# Tuning a minibinder for a spider MATH domain protein

The target is a MATH domain-containing protein from Araneidae, and the sequence shown may be just one domain of it.

Target: MAAKQKWNVLIKEEEIKNGHNVSFLFPAHDLVAVQSRPFMVNYDIYCGSLPTSWALTLIYKHKGEPYEFSLSFTLTRTDRRNDFLNVYAIALLSCLDANNRLVRFTQDICEKRMAVGDVVQGYVEESSSLVSVLKVSLLVQFCHDTKDFDPDASLSSHVWKEVRCLKM

Starting design, an 81-residue minibinder: MKLSDDEERMRFKILFIAMNYDSDVEEDEDEEFEVKLPDGSVMDVKVRVEDGNYIFRIKYEGRRYEVIKDERGRLTIRRLN

This is the structural model for those sequences.
């Protein structure tokens, strides 16, 4: 009889003037527990103009020395709405400590104009015992009209969701 | 004010970084980090907290920006040069 694992991924979504910002927060402890196996989260961005769907896959590998690990992620656009509409996607990967402070410099603004089925990938290596949270931030633009961007505009909308994922 | 597409895209990336910065920095401490862009160039970011506001100072290829994130998460950006 196989034991099931439950995953708590905190997902934060903010609607902004020209898109949506989504953050996925993964407790490092939970990723260590699945060592080298894909951990996948599906998320649908609610947008009145152009709803998009995303699959985020993480692979965490412990490297032989204590506190050394690698993390790879794959972000795929998976919605089936109108194959000809692209969105602009920016992704940022951060490693945080228990006090929610950056542990290391990230290399990782990855960006791409993405049609349905397109993939963006990122990779990081870290060797700090302080890492407690892995955060993937995703900004999706062009689901709203971006031509009216105001560089002095404030961004001020939050939607918080907690998502539990079962992995095989 | 009308910005070039390049300047508009850059400000948007800077706002994205500030929006996703959610760290418990103490009032009398600075935090610094670098962000590598897809073309391999590097953006330098300094953060401090003043009166409950996060103040970001960004340097990138001779350009300097300030972002203020207030207690409600509202962001404003201005170019310093």
């Amino acid at each position: 009889m196989a034991a099931k694992q439950k995953w708590n991924v905190l997902i934060k979504e903010e609607e902004i003037k020209n898109g949506h910002n989504v953050s996925f927060l993964f407790p490092a402890h939970d990723l260590v527990a699945v060592q080298s196996r894909p951990f996948m989260v599906n998320y649908d961005i609610y947008c009145g103009s152009l709803p998009t769907s995303w699959a985020l896959t993480l692979i965490y590998k412990h490297k032989g020395e204590p506190y050394e690990f690698s993390l790879s992620f794959t972000l795929t656009r998976t919605d089936r709405r109108n194959d000809f509409l692209n969105v602009y996607a920016i992704a940022l990967l951060s490693c945080l400590d228990a006090n929610n402070r950056l542990v290391r410099f990230t290399q990782d603004i990855c960006e791409k104009r993405m049609a349905v089925g397109d993939v963006v990938q990122g990779y990081v290596e870290e060797s700090s015992s302080l890492v407690s949270v892995l955060k993937v931030s995703l900004l999706v633009q062009f689901c709203h009209d971006t031509k009216d961007f105001d560089p002095d505009a404030s961004l001020s909308s939050h939607v918080w969701k907690e998502v539990r994922c079962l992995k095989m | 004010m009308k910005l070039s597409d390049d300047e508009e895209r850059m400000r948007f990336k800077i706002l994205f970084i500030a929006m996703n910065y959610d760290s418990d920095v103490e009032e009398d401490e600075d935090e610094e980090f670098e962000v590598k862009l897809p073309d391999g160039s590097v953006m330098d970011v300094k953060v401090r907290v003043e009166d409950g506001n996060y103040i970001f100072r960004i340097k990138y290829e001779g350009r300097r920006y300030e972002v203020i994130k207030d207690e409600r998460g509202r962001l404003t950006i201005r170019r310093l040069n």

The binder lays its first helix across the target's strands. Its Phe12 and Phe16 cover a hydrophobic patch around target Ile90 and Leu139, flanked by polar contacts from its Lys13 and Asn20. The next binder loop meets target Asn100 to Leu102, and the binder's first strand runs beside target Phe105 to Ile109.

All structures and binding effects here are computed; none comes from a laboratory measurement. Each step changes the current lead, the best design so far, which stays in place unless the changes are said to be kept.

## Step 1: p.Pro38Arg

What does arginine do in the loop after the binder's first strand?

Prediction: Affinity rises, and the change is kept. Proline rests against target Ile109 and Glu111, whereas arginine hydrogen-bonds to the Glu111 backbone. A positive, hydrogen-donating residue plausibly suits this acidic edge, even though some packing on target Ile16 and Ser154 disappears.

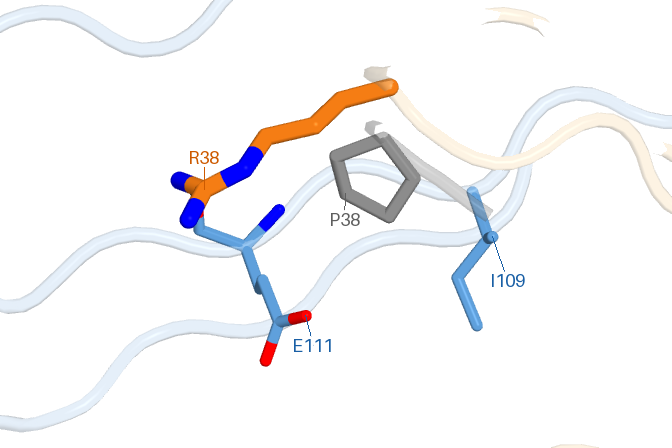
Position 38 in p.Pro38Arg, with the old side chain gray, the new one orange, and target Ile109 and Glu111 blue. Here and below, any dashes link polar atoms that lie close in one sampled model; a bond that most other predictions lack is treated as absent in the text.

## Step 2: p.Glu34Ile

How does a branched hydrophobic residue fare in the first strand?

Prediction: Binding is essentially unchanged. Glutamate hydrogen-bonds to target Thr106 and pairs backbones with Gln107; isoleucine instead leans on target Phe105. Binder Arg38 also loses its hydrogen bond. New nonpolar contact may offset these losses.

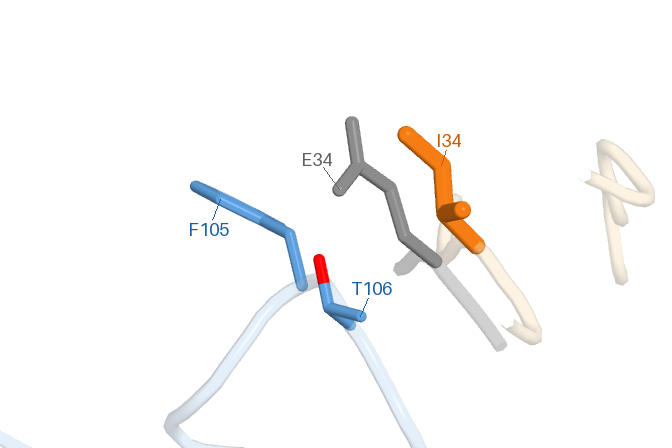
The change p.Glu34Ile beside target Phe105 and Thr106.

## Step 3: p.Phe16Tyr/p.Asn20Tyr/p.Gly73Leu

What follows from two tyrosines in the first helix and a leucine in the fifth strand?

Prediction: The modelled interface deteriorates. Binder Tyr16 gains hydrogen bonds to target Asn21 and the Ser137 and Leu139 backbones, but loses packing on Ala91 and Ile109. Binder Tyr20 bonds to target Glu14 instead of Asn21, while Leu73 only grazes the target. The extra hydrogen bonds may not repay burying a hydroxyl, though no single change can be blamed.

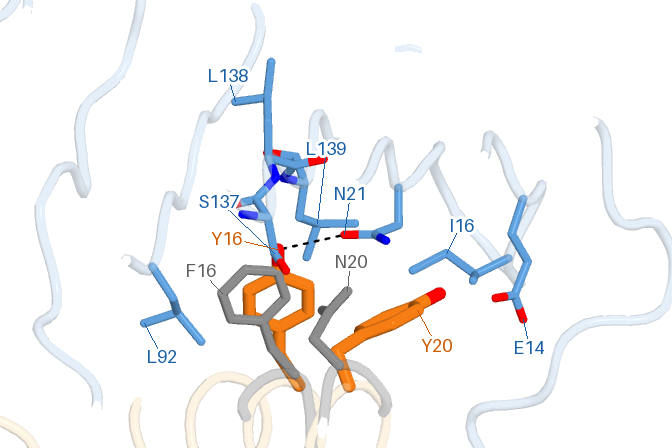
The changes p.Phe16Tyr/p.Asn20Tyr near target Glu14, Asn21, Ser137 and Leu139.

## Step 4: p.Arg38Tyr

What happens with an aromatic ring at loop position 38?

Prediction: Affinity falls. The hydrogen bond to target Glu111 gives way to a backbone bond with Asp108 and packing on Ile109 and Cys110, and the binder shifts. With proline also trailing arginine, this site seems to prefer charge or flexibility to packing.

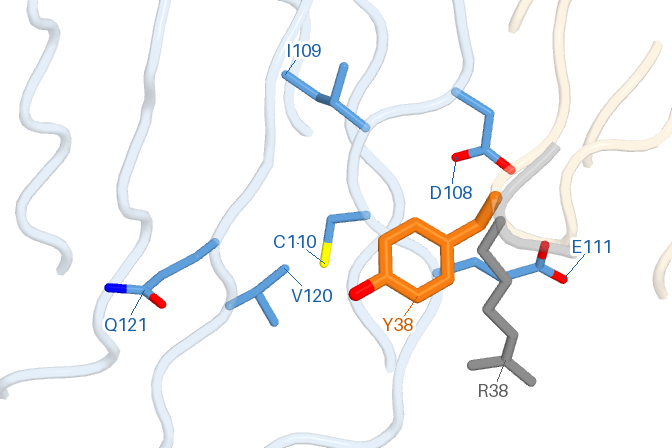
The change p.Arg38Tyr beside target Asp108 to Glu111.

## Step 5: p.Lys13His/p.Phe16Trp/p.Phe33Ser

What if two helix residues take new rings while the first strand loses one?

Prediction: Binding is reduced. Binder His13 trades a salt bridge with target Glu111 for a hydrogen bond to Asp108. Binder Trp16 retains most of the hydrophobic patch and bonds to target Asn21, but Ser33 hardly reaches target Leu102, which phenylalanine covers. Lost charge pairing and lost packing could both contribute.

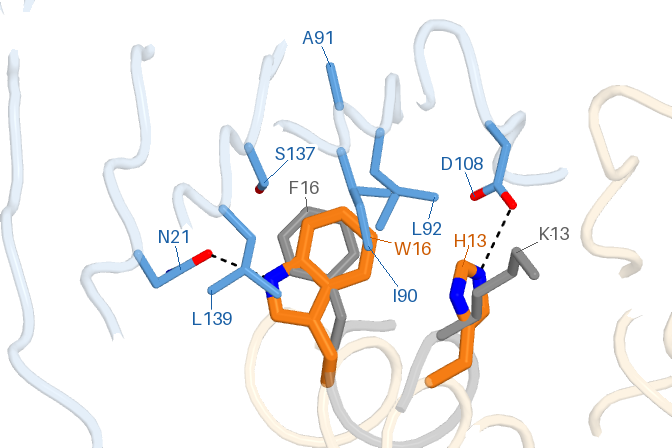
The changes p.Phe16Trp/p.Lys13His with target Asn21, Ile90, Leu92 and Asp108.

## Step 6: p.Glu29Trp

How does tryptophan compare with glutamate in the loop before the first strand?

Prediction: The effect is negative. Tryptophan packs against target Arg101 but cannot keep glutamate's salt bridge to it. Binder Asp22 and Ser23 also lose their bonds to target Asn100, and Asp22 its bridge to Lys135. The acid may help anchor the whole loop.

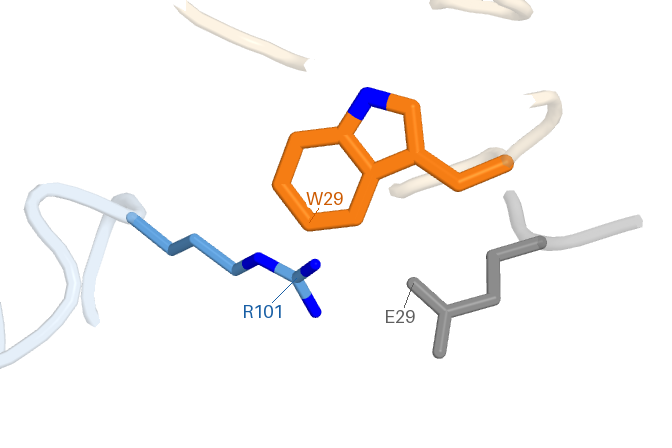
The change p.Glu29Trp beside target Arg101.

## Step 7: p.Phe33Leu

What does a smaller hydrophobic side chain do at strand position 33?

Prediction: The change is harmful to binding. Phenylalanine spans target Leu102 and Gln107, while leucine reaches only Leu102. Despite new helix contacts elsewhere, the loss suggests that the broad ring fills this spot better.

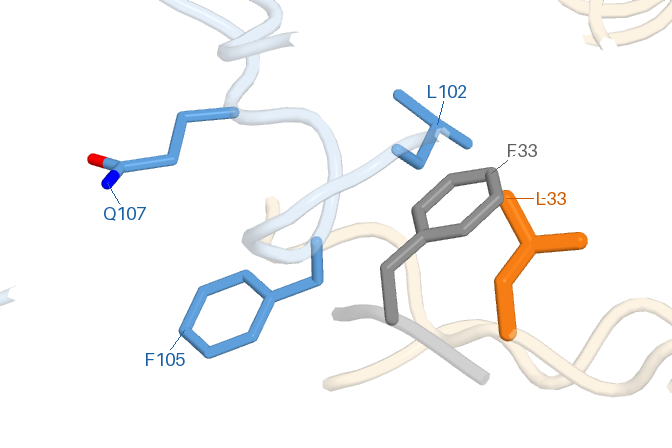
The change p.Phe33Leu with target Leu102, Phe105 and Gln107.

## Step 8: p.Lys13Arg/p.Phe16Leu/p.Leu37Met

How do three chemically conservative swaps in the first helix and strand combine?

Prediction: Affinity drops. Binder Arg13 bridges to both target Asp108 and Glu111, but Leu16 no longer reaches target Ala91, Ile109 or Ser137, and Met37 leaves target Ile109. The binder moves, and its loop loses bonds to target Asn100 and Arg101. Thinner hydrophobic packing may outweigh the added bridge.

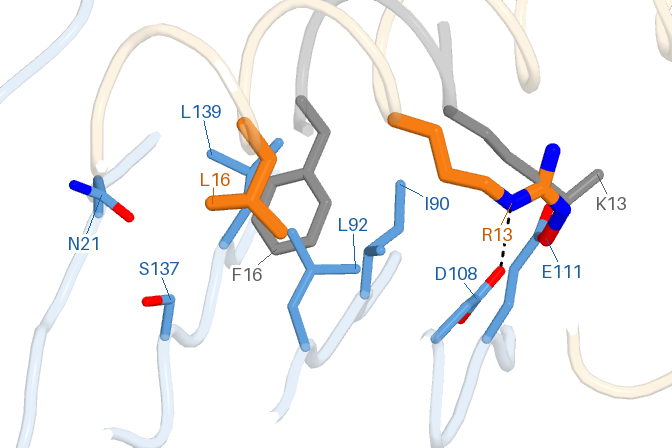
The changes p.Phe16Leu/p.Lys13Arg with target Ile90, Leu92, Asp108 and Glu111.

## Step 9: p.Phe12Ile

What comes of replacing the ring at helix position 12 with isoleucine?

Prediction: Binding is improved, and the change is kept. Phenylalanine touches target Tyr88, Ile90, Leu139, Gln141 and Leu155; isoleucine touches just Gln141 and Phe149. Binder Met19 regains target Ile16. The smaller residue may let the helix settle better, but the contacts alone do not explain the gain.

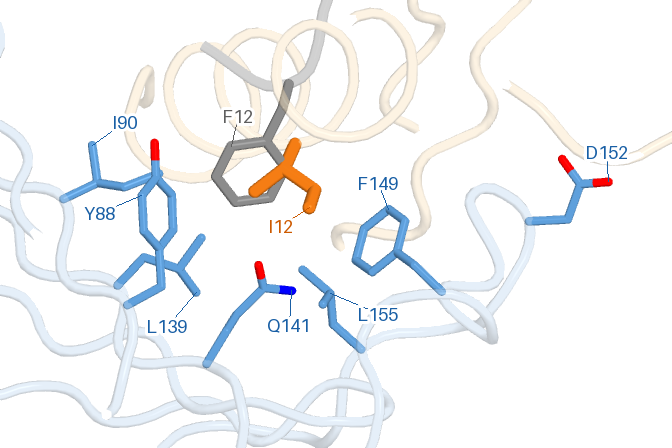
The change p.Phe12Ile among target Tyr88, Ile90, Gln141 and Phe149.

## Step 10: p.Arg74Gln

What is the effect of removing a positive charge from the fifth strand?

Prediction: The change is harmless, with no real gain in binding. Arginine has no lasting target contact, and glutamine only brushes target His158, so the position appears peripheral.

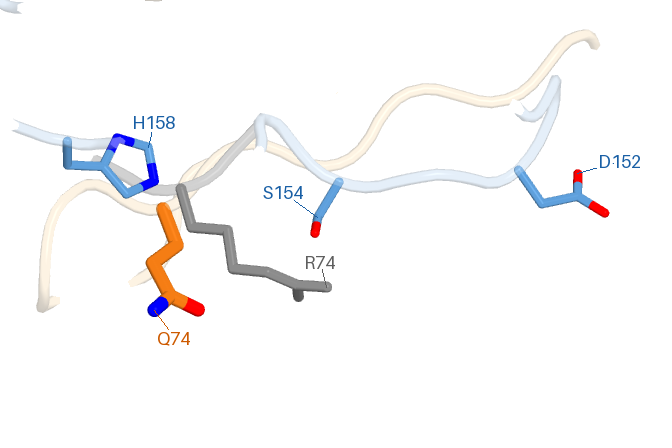
The change p.Arg74Gln near target Asp152, Ser154 and His158.

## Step 11: p.Arg9Leu/p.Met19Ser/p.Asp22His

What happens when the first helix and the following loop change together?

Prediction: The modelled interface deteriorates. Binder Leu9 gains packing on target Tyr88, but Ser19 gives up methionine's hold on target Ile16 and Asn21. Binder His22 loses aspartate's backbone bond to target Asn100 and salt bridge to Lys135. Either loss could be responsible.

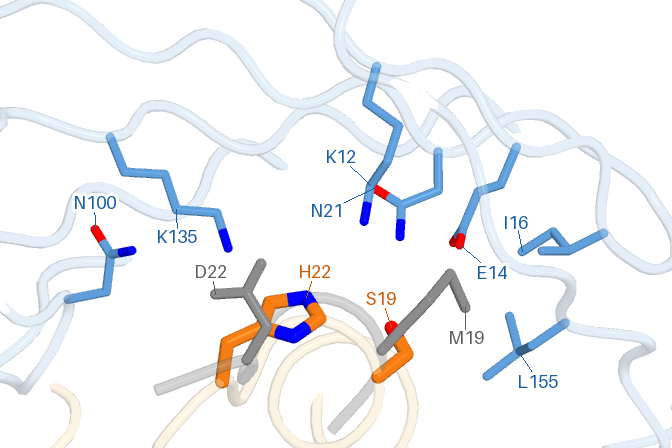
The changes p.Met19Ser/p.Asp22His with target Ile16, Asn21, Asn100 and Lys135.

## Step 12: p.Phe16Trp/p.Ser23Leu/p.Val35Asn

How does the binder respond to one change each in helix, loop and strand?

Prediction: Affinity falls sharply, and the binder cannot be placed reliably. In the current lead, Phe16 fills the hydrophobic patch, Ser23 bonds to the target Asn100 backbone, and Val35 packs on target Ile109. Trp16 allows a placement in step 5, so the two polarity reversals may contribute, but the new contacts are unknown.

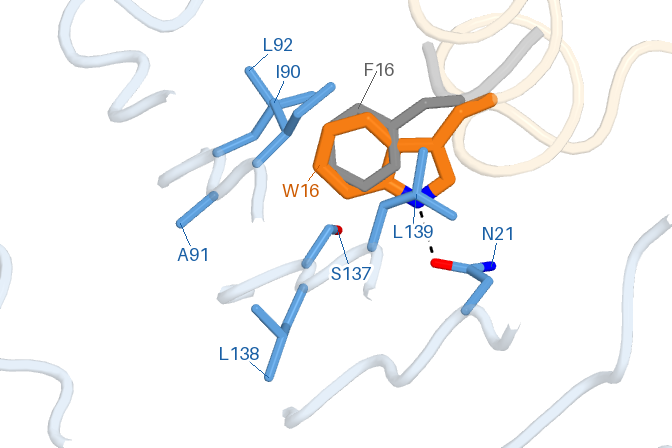
The change p.Phe16Trp with target Ile90, Leu92 and Leu139.

## Step 13: p.Phe16Leu/p.Glu34Ile/p.Val35Ile

What do aliphatic replacements at one helix and two strand positions yield?

Prediction: Binding is greatly reduced. Binder Leu16 covers less of the patch, Ile34 loses backbone pairing with target Phe105 and Gln107, and Ile35 loses target Ile109. Binder Arg9 also approaches the like-charged target Arg113. Ile34 alone is neutral in step 2, so loosening helix and strand together may be the problem.

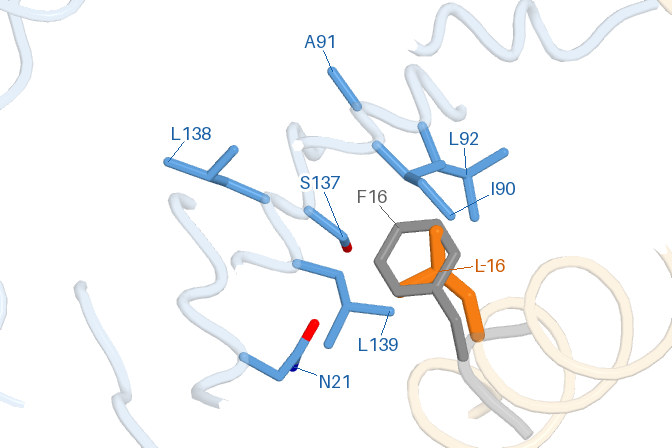
The change p.Phe16Leu with target Ile90, Ala91, Leu92 and Leu139.

## Step 14: p.Asp5Asn/p.Glu29Asp/p.Leu75Ile

What do subtle swaps in the first helix, the loop and the fifth strand add up to?

Prediction: The effect is positive, and all three changes are kept. Binder Asn5 loses a salt bridge to target Lys147, Asp29 preserves the one to Arg101, and Ile75 skims target Trp160 rather than Leu155. Binder Asp24 and Glu31 gain hydrogen bonds to the backbones of target Asn100 and Leu102. The shorter acid may draw the loop closer, but its role is not isolated.

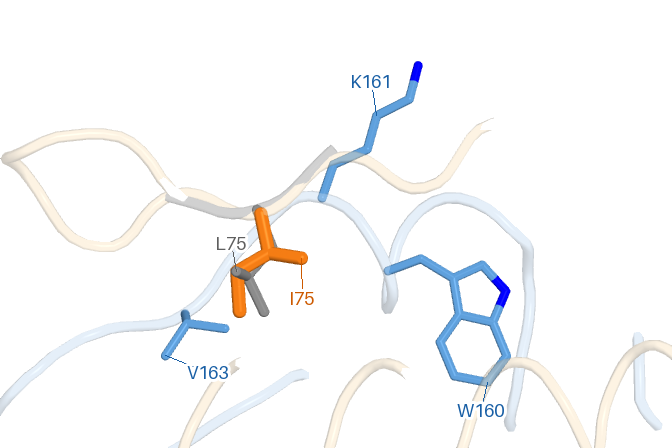
The change p.Leu75Ile near target Trp160, Lys161 and Val163, with the old binder laid onto the new pose.

## Step 15: p.Phe16Ala/p.Glu34Lys/p.Arg74Lys

What results from alanine in the helix and lysines in two strands?

Prediction: Affinity falls. Binder Ala16 retains only target Leu139, probably leaving the patch underfilled. Binder Lys34 pairs backbones with target Thr106 instead of Phe105 and Gln107, while Lys74 gains target Ser154. The loop's new bonds also vanish, so several causes are possible.

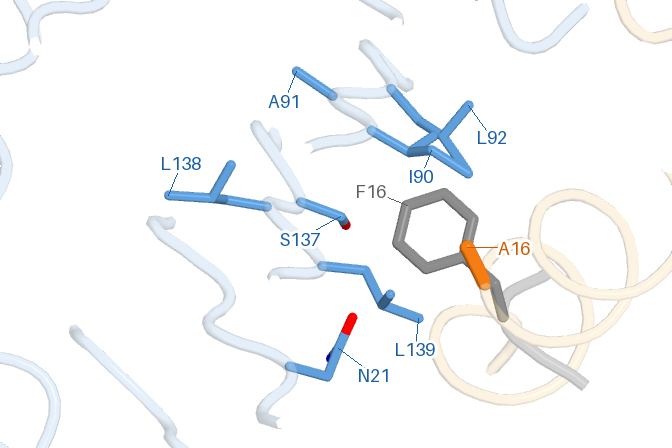
The change p.Phe16Ala with target Ile90, Leu92 and Leu139.

## Step 16: p.Leu37Trp/p.Ile75Glu/p.Ile77Phe

How do two larger rings and an acid fare in the first and fifth strands?

Prediction: The modelled interface deteriorates severely. Binder Trp37 packs on target Ile109 more than leucine does, while Glu75 and Phe77 make no stable target contact. The binder shifts: its Arg38 gains a salt bridge to target Asp108, but its Asp24 releases target Asn100. Disturbed packing within the binder is a possible cause that these contacts cannot confirm.

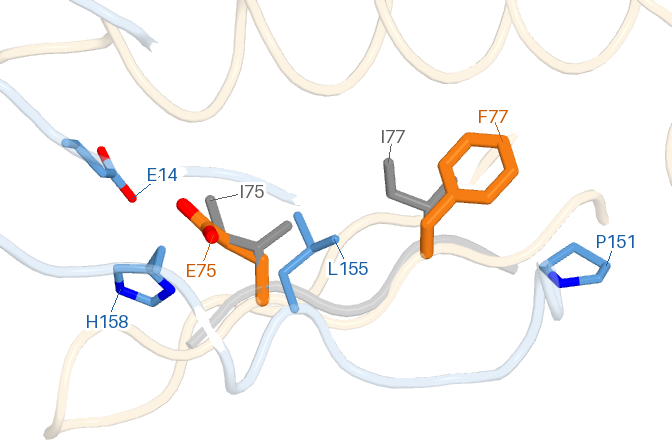
The changes p.Ile75Glu/p.Ile77Phe with target Pro151, Leu155 and His158, the old binder laid onto the new pose.

## What this target wants

The best design comes from step 14 and carries p.Asp5Asn/p.Phe12Ile/p.Glu29Asp/p.Pro38Arg/p.Leu75Ile. Its predicted binding is far better than the starting design's, and its interface is modelled with confidence.

Final design: MKLSNDEERMRIKILFIAMNYDSDVEEDDDEEFEVKLRDGSVMDVKVRVEDGNYIFRIKYEGRRYEVIKDERGRITIRRLN

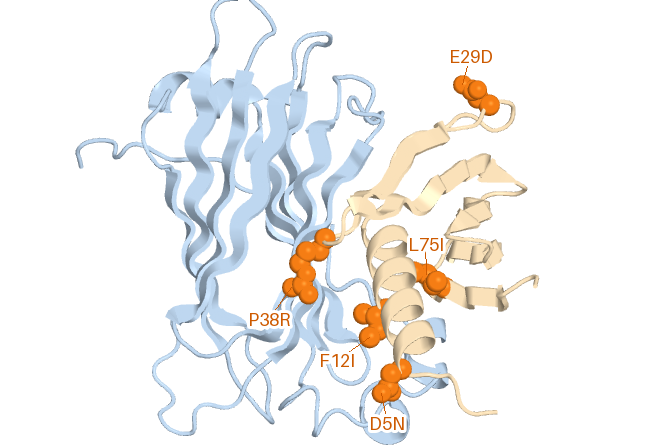
The final complex, with the target pale blue, the binder pale orange, and side chains that differ from the start as orange spheres.

On the binder's helix, the predictions favor phenylalanine at 16, over target Ile90, Leu92 and Leu139. Every design replacing it fares worse, although always alongside other changes. At 12 they prefer isoleucine to phenylalanine. Binder Lys13, Met19 and Asn20 supply a salt bridge, packing and hydrogen bonds around this center, but are never tested singly.

In the loop, they favor an acid at binder position 29 facing target Arg101, with Asp22, Ser23 and Asp24 holding target Asn100. Along the strand, they favor phenylalanine at 33, backbone pairing with target Phe105 to Ile109, and arginine at 38 beside target Glu111. Binder position 34 tolerates isoleucine, and 74 glutamine.

The predictions argue against shrinking the ring at 33, putting aromatics at 29 or 38, and combinations that loosen the loop or strand, even when new contacts appear elsewhere.